# A minibinder against a Bacillota phage protein

The binder covered a surface of strands, loops and a short helical stretch on its target, a phage protein from Bacillota. That surface offered tyrosine and proline rings, exposed backbone groups and scattered charges.

The target sequence, possibly a single domain of the protein: MRIKNKKPYYLKRKTVIEDNEGGKYAGYLEEPIPIKANIAPASGKLQAEIYGERLNYILNMLYDENEVMTEGDGICVYVPKESKPDYKIISIKRYSHLVIELEKLL

The starting design, a helical minibinder of 81 residues: SLLSENFWIMVKAALEVVEEKGVFAKEAKELRKLLKEAGINPADYPDDEDAREAIKSMSEKQLKGLLKKLIEMVREFKAKQ

Co-folded model of the target and the binder:
Amino acid sequence: MRIKNKKPYYLKRKTVIEDNEGGKYAGYLEEPIPIKANIAPASGKLQAEIYGERLNYILNMLYDENEVMTEGDGICVYVPKESKPDYKIISIKRYSHLVIELEKLL
Amino acid sequence: SLLSENFWIMVKAALEVVEEKGVFAKEAKELRKLLKEAGINPADYPDDEDAREAIKSMSEKQLKGLLKKLIEMVREFKAKQ
């Protein structure tokens, strides 16, 4: 399958951030990694049955290039590359290309 | 918070679908008003046929939810200008 309508997006690796009190939180490295992918809102019947009302917070991403994708990593989809990611990878299915679901970070 | 060009491209696609289907006129009008107040003209942004097709496939409930979310995000953007 040939992925059409690729646009540039920015991947940010998940990391552990330590606060001033020694607490540890999930966070993201600041370095943006440029990627090209097809990202669009989720709208399929199967996804609607899985996610219900949450489906409005899910995006489908198709990716066929060389960057490693890991669940929990962030993607700057609707925010600039300097921003904290607005979406995170929650599902990766590995066919001839990657079929990824992104969920909005609150 | 800041929003990228990809957000405005998505907003354009959503408005086009809603207006093409003739649904949620109140929400579409509010969103267009907020865009104007924020200085955003959807005509300045490229079309995204994949976004349009995904949005066209949404149930009316899902589409209404999307419009409400977009309205909220534009309100927040506008409030921080």
């Amino acid at each position: 399958m040939r992925i059409k309508n690729k646009k540039p997006y920015y991947l940010k690796r998940k990391t552990v951030i330590e606060d001033n009190e020694g607490g540890k939180y999930a966070g993201y490295l600041e370095e943006p990694i440029p990627i090209k992918a097809n990202i669009a809102p989720a709208s399929g019947k199967l996804q609607a049955e899985i996610y219900g009302e949450r489906l409005n917070y899910i995006l489908n991403m198709l990716y066929d290039e060389n960057e490693v994708m890991t669940e929990g990593d962030g993607i700057c989809v609707y925010v600039p590359k300097e921003s904290k990611p607005d979406y995170k990878i929650i599902s990766i299915k590995r066919y001839s290309h990657l079929v990824i679901e992104l969920e909005k970070l609150l | 918070s800041l929003l990228s060009e990809n957000f405005w491209i998505m907003v354009k696609a959503a408005l086009e679908v809603v207006e093409e289907k003739g649904v949620f006129a109140k929400e579409a009008k509010e969103l267009r008003k907020l865009l104007k107040e924020a200085g955003i003209n959807p005509a300045d942004y490229p079309d995204d046929e994949d976004a349009r097709e995904a949005i066209k496939s949404m149930s009316e409930k899902q589409l209404k939810g999307l419009l409400k979310k977009l309205i909220e995000m534009v309100r927040e953007f506008k409030a921080k200008q």

Structures and outcomes alike were computed rather than measured, so every effect on binding is at best a plausible prediction.

Each candidate was built on the best design so far and compared with it. Residues belong to the binder unless marked as the target's.

## Around the target's Tyr78 and Pro41

The first candidate had leucine in place of Phe7, which lay against the target's Tyr78, and methionine in place of Ala51, which grazed the target's Pro41. It ranked far lower than the starting design and could not be placed reliably on the target. A lost aromatic contact or crowding by methionine may have been responsible.

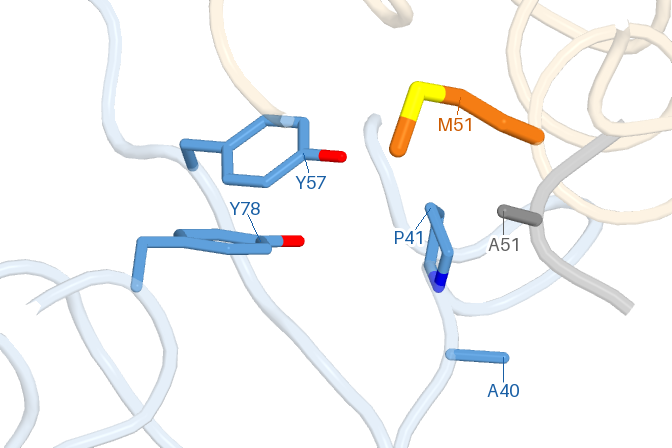
Methionine in place of Ala51 near target Pro41 and Tyr78, with the old side chain gray, the new one orange and target residues blue. These views use one predicted model apiece and draw its polar contacts as dashes; the text goes by what most predictions agree on, which may be fewer bonds.

Next came leucine in place of Met10, tryptophan in place of Ala54 and phenylalanine in place of Gln62. Met10 had touched target Pro41 and Tyr78, Ala54 had rested on target Pro41, and Gln62 had hydrogen-bonded to the backbone of target Ala42. The ranking fell steeply, and no dependable binding mode emerged. The large rings may not have fitted.

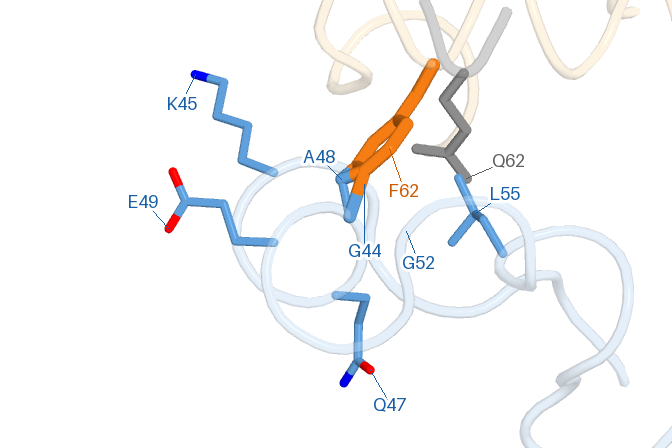
Phenylalanine in place of Gln62, near target Ala48, Gly52 and Leu55.

Another candidate combined tyrosine in place of Leu3, serine in place of Ala51 and lysine in place of Leu66. Leu3 had only brushed target Tyr78 and Pro80, Ala51 target Pro41, and Leu66 target Asn56. It ranked far lower, with its placement uncertain. Such faint contacts did not explain the drop.

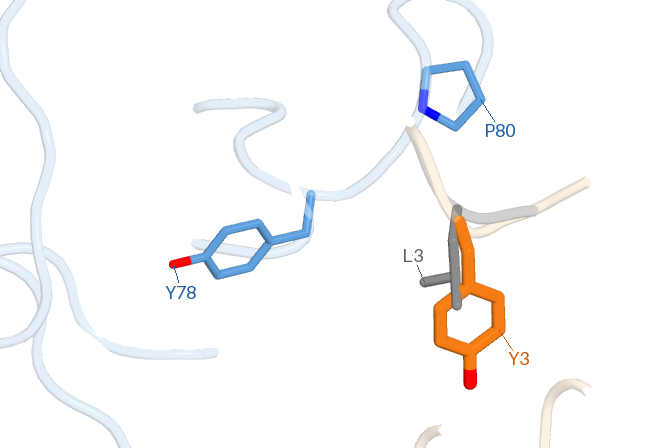
Tyrosine in place of Leu3, beside target Tyr78 and Pro80.

## The target's Lys7, Glu53 and Ala42

Serine in place of Asp48 and methionine in place of Lys61 changed residues that formed salt bridges with the target's Lys7 and Glu53, respectively. This pair ranked far lower and gave no trustworthy complex. Losing both charge pairs was a plausible cause, though their shares could not be separated.

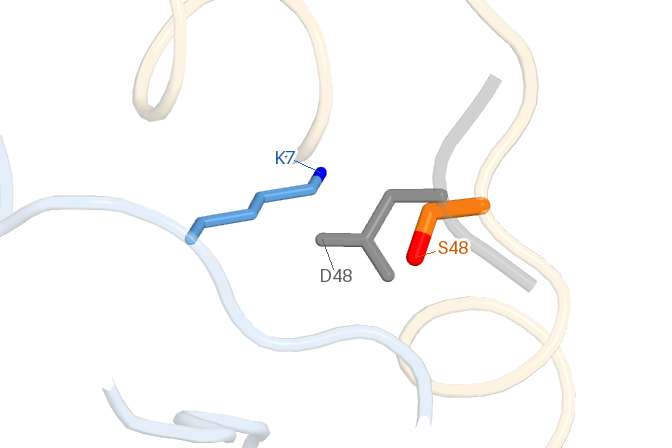
Serine in place of Asp48, beside target Lys7.

Glutamate in place of Lys61, the partner of target Glu53, came with aspartate in place of Gln62, which had met target Ala42, Leu55 and Asn56. The candidate ranked lower. Its position on the target was unresolved, but the added acids may have been repelled by target Glu53.

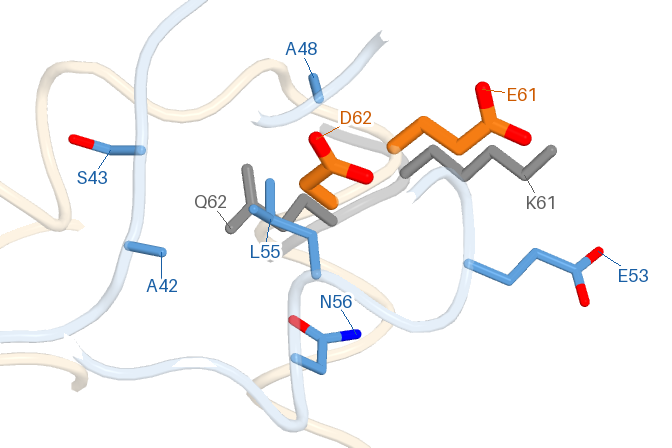
Glutamate in place of Lys61 and aspartate in place of Gln62, near target Ala42, Glu53 and Leu55.

Valine in place of Phe7 and phenylalanine in place of Gln62 altered the ring lying on target Tyr78 and the amide bonded to target Ala42. A much lower ranking followed, without a settled binding mode. Valine has less reach than an aromatic ring, and a phenyl group cannot replace an amide's hydrogen bond, so either could have contributed.

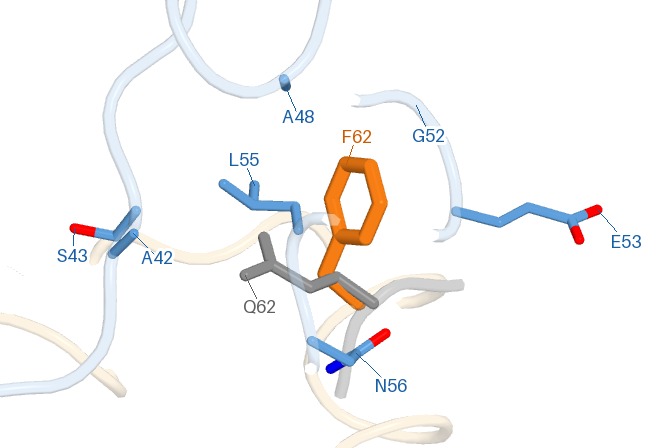
Phenylalanine in place of Gln62, near target Ala42, Leu55 and Asn56.

In the binder's fourth helix, histidine went in place of Lys61, which paired with target Glu53, and asparagine in place of Leu66, which skimmed target Asn56. The ranking was essentially unchanged, and the starting design was kept. His61 hydrogen-bonded to target Glu53 and Asn66 to target Asn56. Asn6 gained contacts with target Pro8 and Tyr9, while the Gln62 backbone lost its bond to target Asn56. Gains and losses may have roughly cancelled.

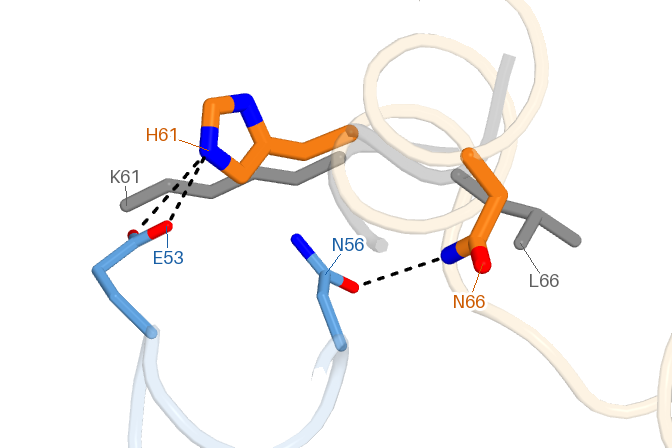
Histidine in place of Lys61 and asparagine in place of Leu66, with target Glu53 and Asn56.

## The target's loops at Tyr78 and Ser43

One candidate carried arginine in place of Ser4, methionine in place of Gln62 and leucine in place of Lys69. The old side chains had hydrogen-bonded to the target's backbone at Tyr78, Ala42 and Asn56, respectively. It ranked far lower and found no convincing position. Disturbing these backbone bonds together was probably too costly.

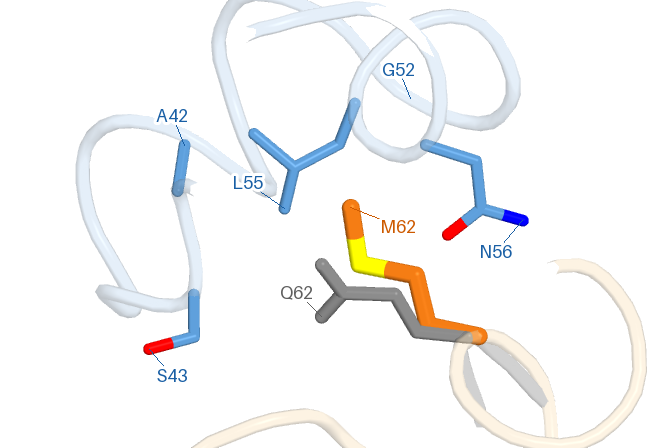
Methionine in place of Gln62, overlaid on the earlier design's pose near target Ala42, Leu55 and Asn56.

Tyrosine in place of Leu3, at the fringe of target Tyr78 and Pro80, was paired with serine in place of Ala54, which sat on target Pro41 and bonded through its backbone to target Ser43. The result ranked far lower, with no reliable complex to inspect. A hydroxyl may have suited the proline ring poorly, although Tyr3 had also appeared in an earlier steep drop.

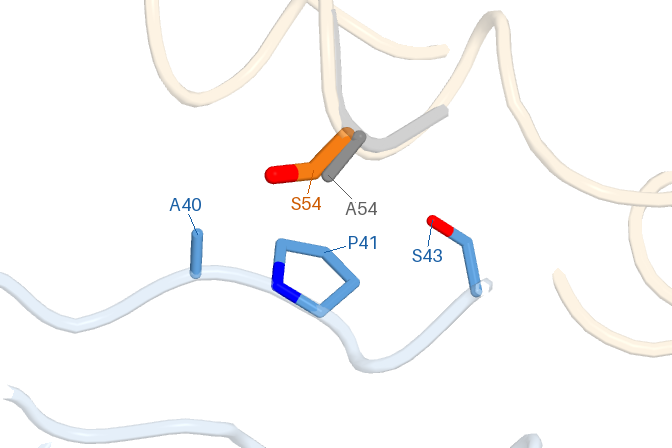
Serine in place of Ala54, overlaid on the earlier design's pose beside target Ala40, Pro41 and Ser43.

Serine in place of Met58 and tyrosine in place of Lys61 changed a contact with target Pro41 and the salt bridge to target Glu53. This candidate ranked lower. Ser58 only grazed target Ala42 and Ser43, while Tyr61 lay against target Glu53 and hydrogen-bonded to it. Asn6 gained contact with target Tyr9, but Gln62 lost its bond to target Ala42. Reduced nonpolar cover on the proline was one likely cost.

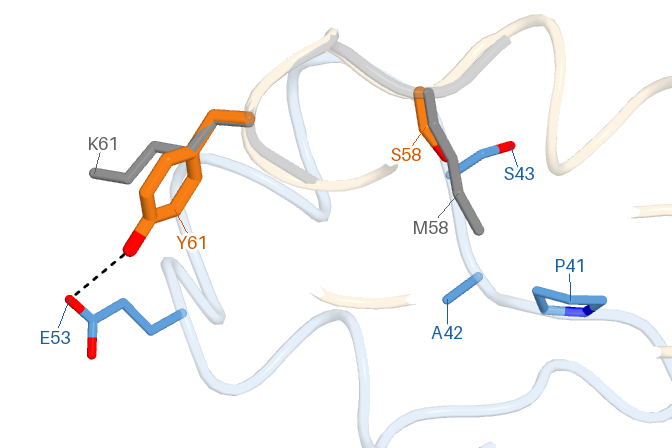
Serine in place of Met58 and tyrosine in place of Lys61, with target Pro41, Ala42, Ser43 and Glu53.

The next candidate had asparagine in place of Ser4, valine in place of Ala38 and asparagine in place of Ala51. Ser4 had bonded to the backbone of target Tyr78 and touched target Val79, Ala38 had no lasting target contact, and Ala51 had brushed target Pro41. It ranked far higher and became the best design so far, with all three substitutions carried forward.

Asn4 kept the backbone-to-backbone bond with target Tyr78, and its side chain bonded to the backbone of target Val77 and Val79. Val38 made no steady contact, and Asn51 only skimmed target Lys7 and Ile39 through Pro41. The longer amide at position 4, able to both donate and accept hydrogen bonds, offered the most visible explanation, but no candidate isolated it.

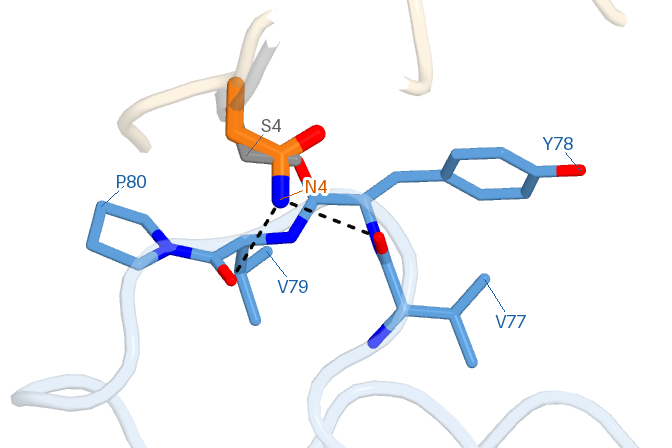
Asparagine in place of Ser4, beside target Val77, Tyr78, Val79 and Pro80.

Proline in place of Asn4 and glutamate in place of Gln62 then replaced the amides bonded to the target's Tyr78 loop and Ala42. The ranking dropped far below the best design so far, and the binder's placement became uncertain. Proline lacks a backbone NH and charged glutamate has no side-chain donor, so both sites may have lost hydrogen bonds.

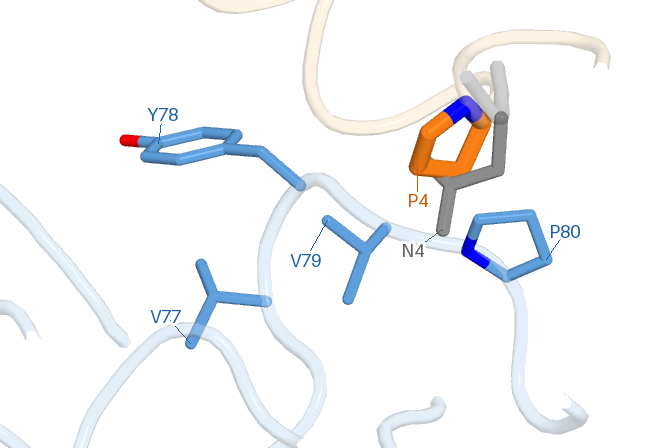
Proline in place of Asn4, beside target Val77 through Pro80.

Tyrosine in place of Ala54 and leucine in place of Met58 changed residues that both rested on the target's Pro41. The candidate ranked far lower, without a credible bound arrangement. Tyrosine may have been too large for the site, or branched leucine less adaptable than methionine.

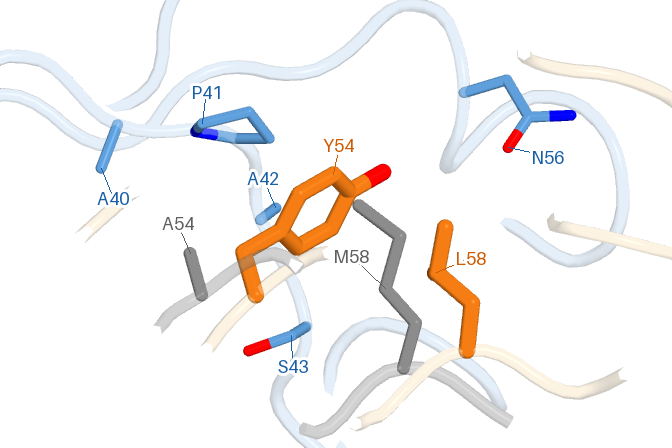
Tyrosine in place of Ala54 and leucine in place of Met58, near target Ala40 through Ser43.

## The target's Lys7 strand and Tyr78 loop

Methionine in place of Asn6 was combined with isoleucine in place of Lys69. Asn6 had bonded to the backbone of target Val77 and touched target Tyr78, while Lys69 had bonded to the backbone of target Asn56 and touched target Tyr57. This candidate ranked higher, and both substitutions were carried forward.

Met6 lay against target Lys7, Pro8 and Tyr78, and Ile69 against target Asn56 and Tyr57. Lys61 also regained the salt bridge to target Glu53 seen in the starting design. Nonpolar contact and that charge pair may have outweighed the lost hydrogen bonds, though neither substitution could be credited alone.

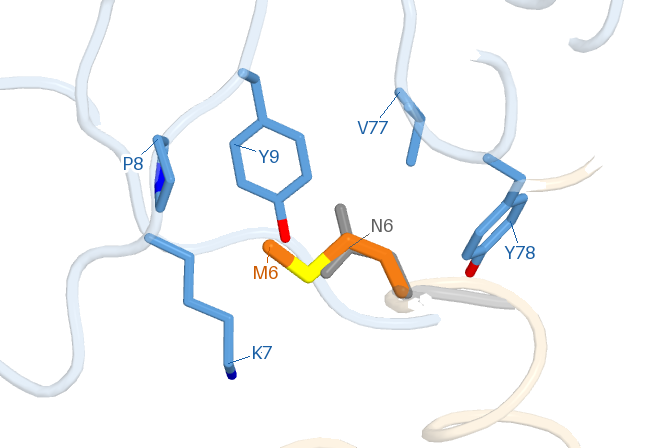
Methionine in place of Asn6, among target Lys7, Pro8, Val77 and Tyr78.

Aspartate went in place of both Met6, which touched target Lys7, Pro8 and Tyr78, and Gln62, which met target Ala42 and Leu55. The pair ranked lower. Asp6 formed a salt bridge with target Lys7 and still touched target Tyr78. Asp62 stayed against target Leu55 and bonded through its backbone to target Asn56, but the bond to target Ala42 was gone. Met58 shifted from target Pro41 to Ser43, Asn4 no longer rested on target Val79, and Asp48 lost a hydrogen bond to target Asn5. The new salt bridge apparently could not offset these losses.

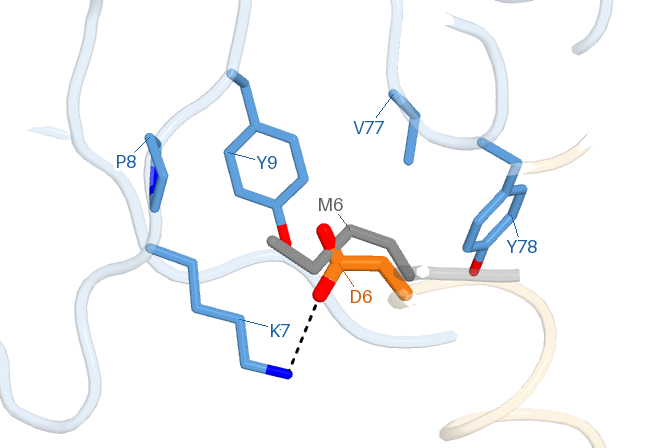
Aspartate in place of Met6, near target Lys7, Pro8 and Tyr78.

Methionine in place of Asn4, the amide bonded to target Val77 and Val79, came with isoleucine in place of Ala54, the methyl group on target Pro41. It ranked far lower, and no binding mode was well supported. Lost hydrogen bonds at the loop and crowding at the proline were both plausible causes.

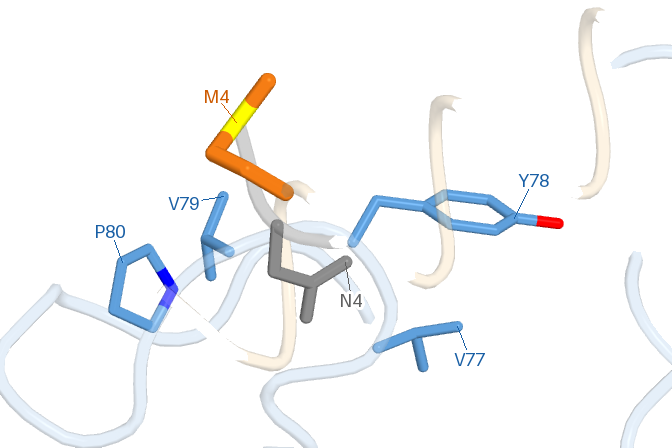
Methionine in place of Asn4, overlaid on the earlier design's pose beside target Val77 through Pro80.

Lysine in place of Leu2, which leaned on target Pro80, was paired with asparagine in place of Met6, which lay against target Lys7, Pro8 and Tyr78. The candidate ranked higher, and both substitutions were kept. Lys2 still touched target Pro80, and Asn6 recovered its bond to the backbone of target Val77 while touching target Tyr78. Asp48 lost its hydrogen bond to target Asn5. The restored backbone bond may have helped, or lysine may have suited a loop at the interface edge better than leucine.

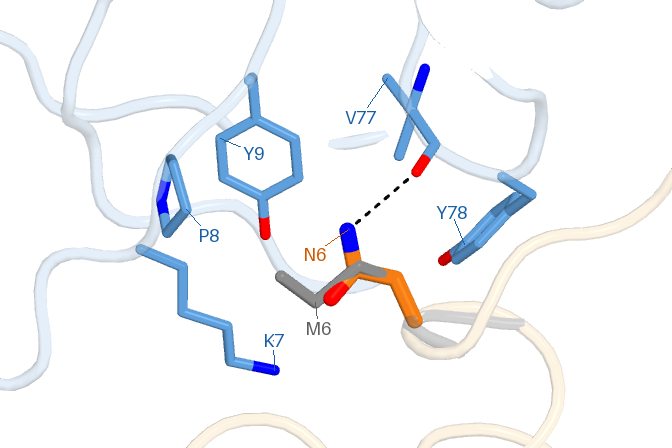
Asparagine in place of Met6, among target Lys7, Pro8, Val77 and Tyr78.

## The whole interface

That candidate was the best overall, ranking far higher than the starting design, with a confidently predicted interface. It differed from the start at Lys2, Asn4, Val38, Asn51 and Ile69.

Its sequence: SKLNENFWIMVKAALEVVEEKGVFAKEAKELRKLLKEVGINPADYPDDEDNREAIKSMSEKQLKGLLKILIEMVREFKAKQ

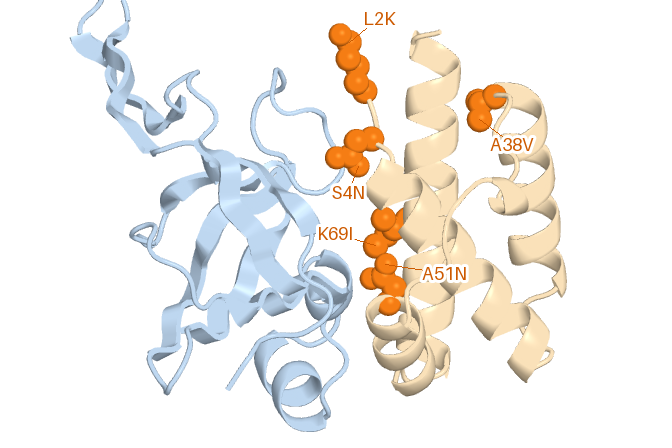
The whole final complex, with the target pale blue, the binder pale orange and side chains that differ from the start as orange spheres.

The predictions favored amides that hydrogen-bond to the target's backbone: Asn4 and Asn6 along target Val77 to Val79, and Gln62 at target Ala42. They also favored nonpolar cover for the target's rings, with Phe7 and Met10 on target Tyr78, a small Ala54 and flexible Met58 on target Pro41, and Ile69 on target Tyr57. Around these, Asp48 and Lys61 complemented the charges of target Lys7 and Glu53, Asp50 bonded to target Asn5 and Asn38, and Lys2 and Met73 rested on target Pro80 and Lys104, respectively.

The predictions disfavored candidates that enlarged Ala54, replaced Gln62 or Met58, removed the ring of Phe7, put arginine, proline or methionine at position 4, dropped both salt bridges, or set acids beside target Glu53. Because substitutions always came in groups, these preferences were inferred from combinations and remained uncertain for any single position.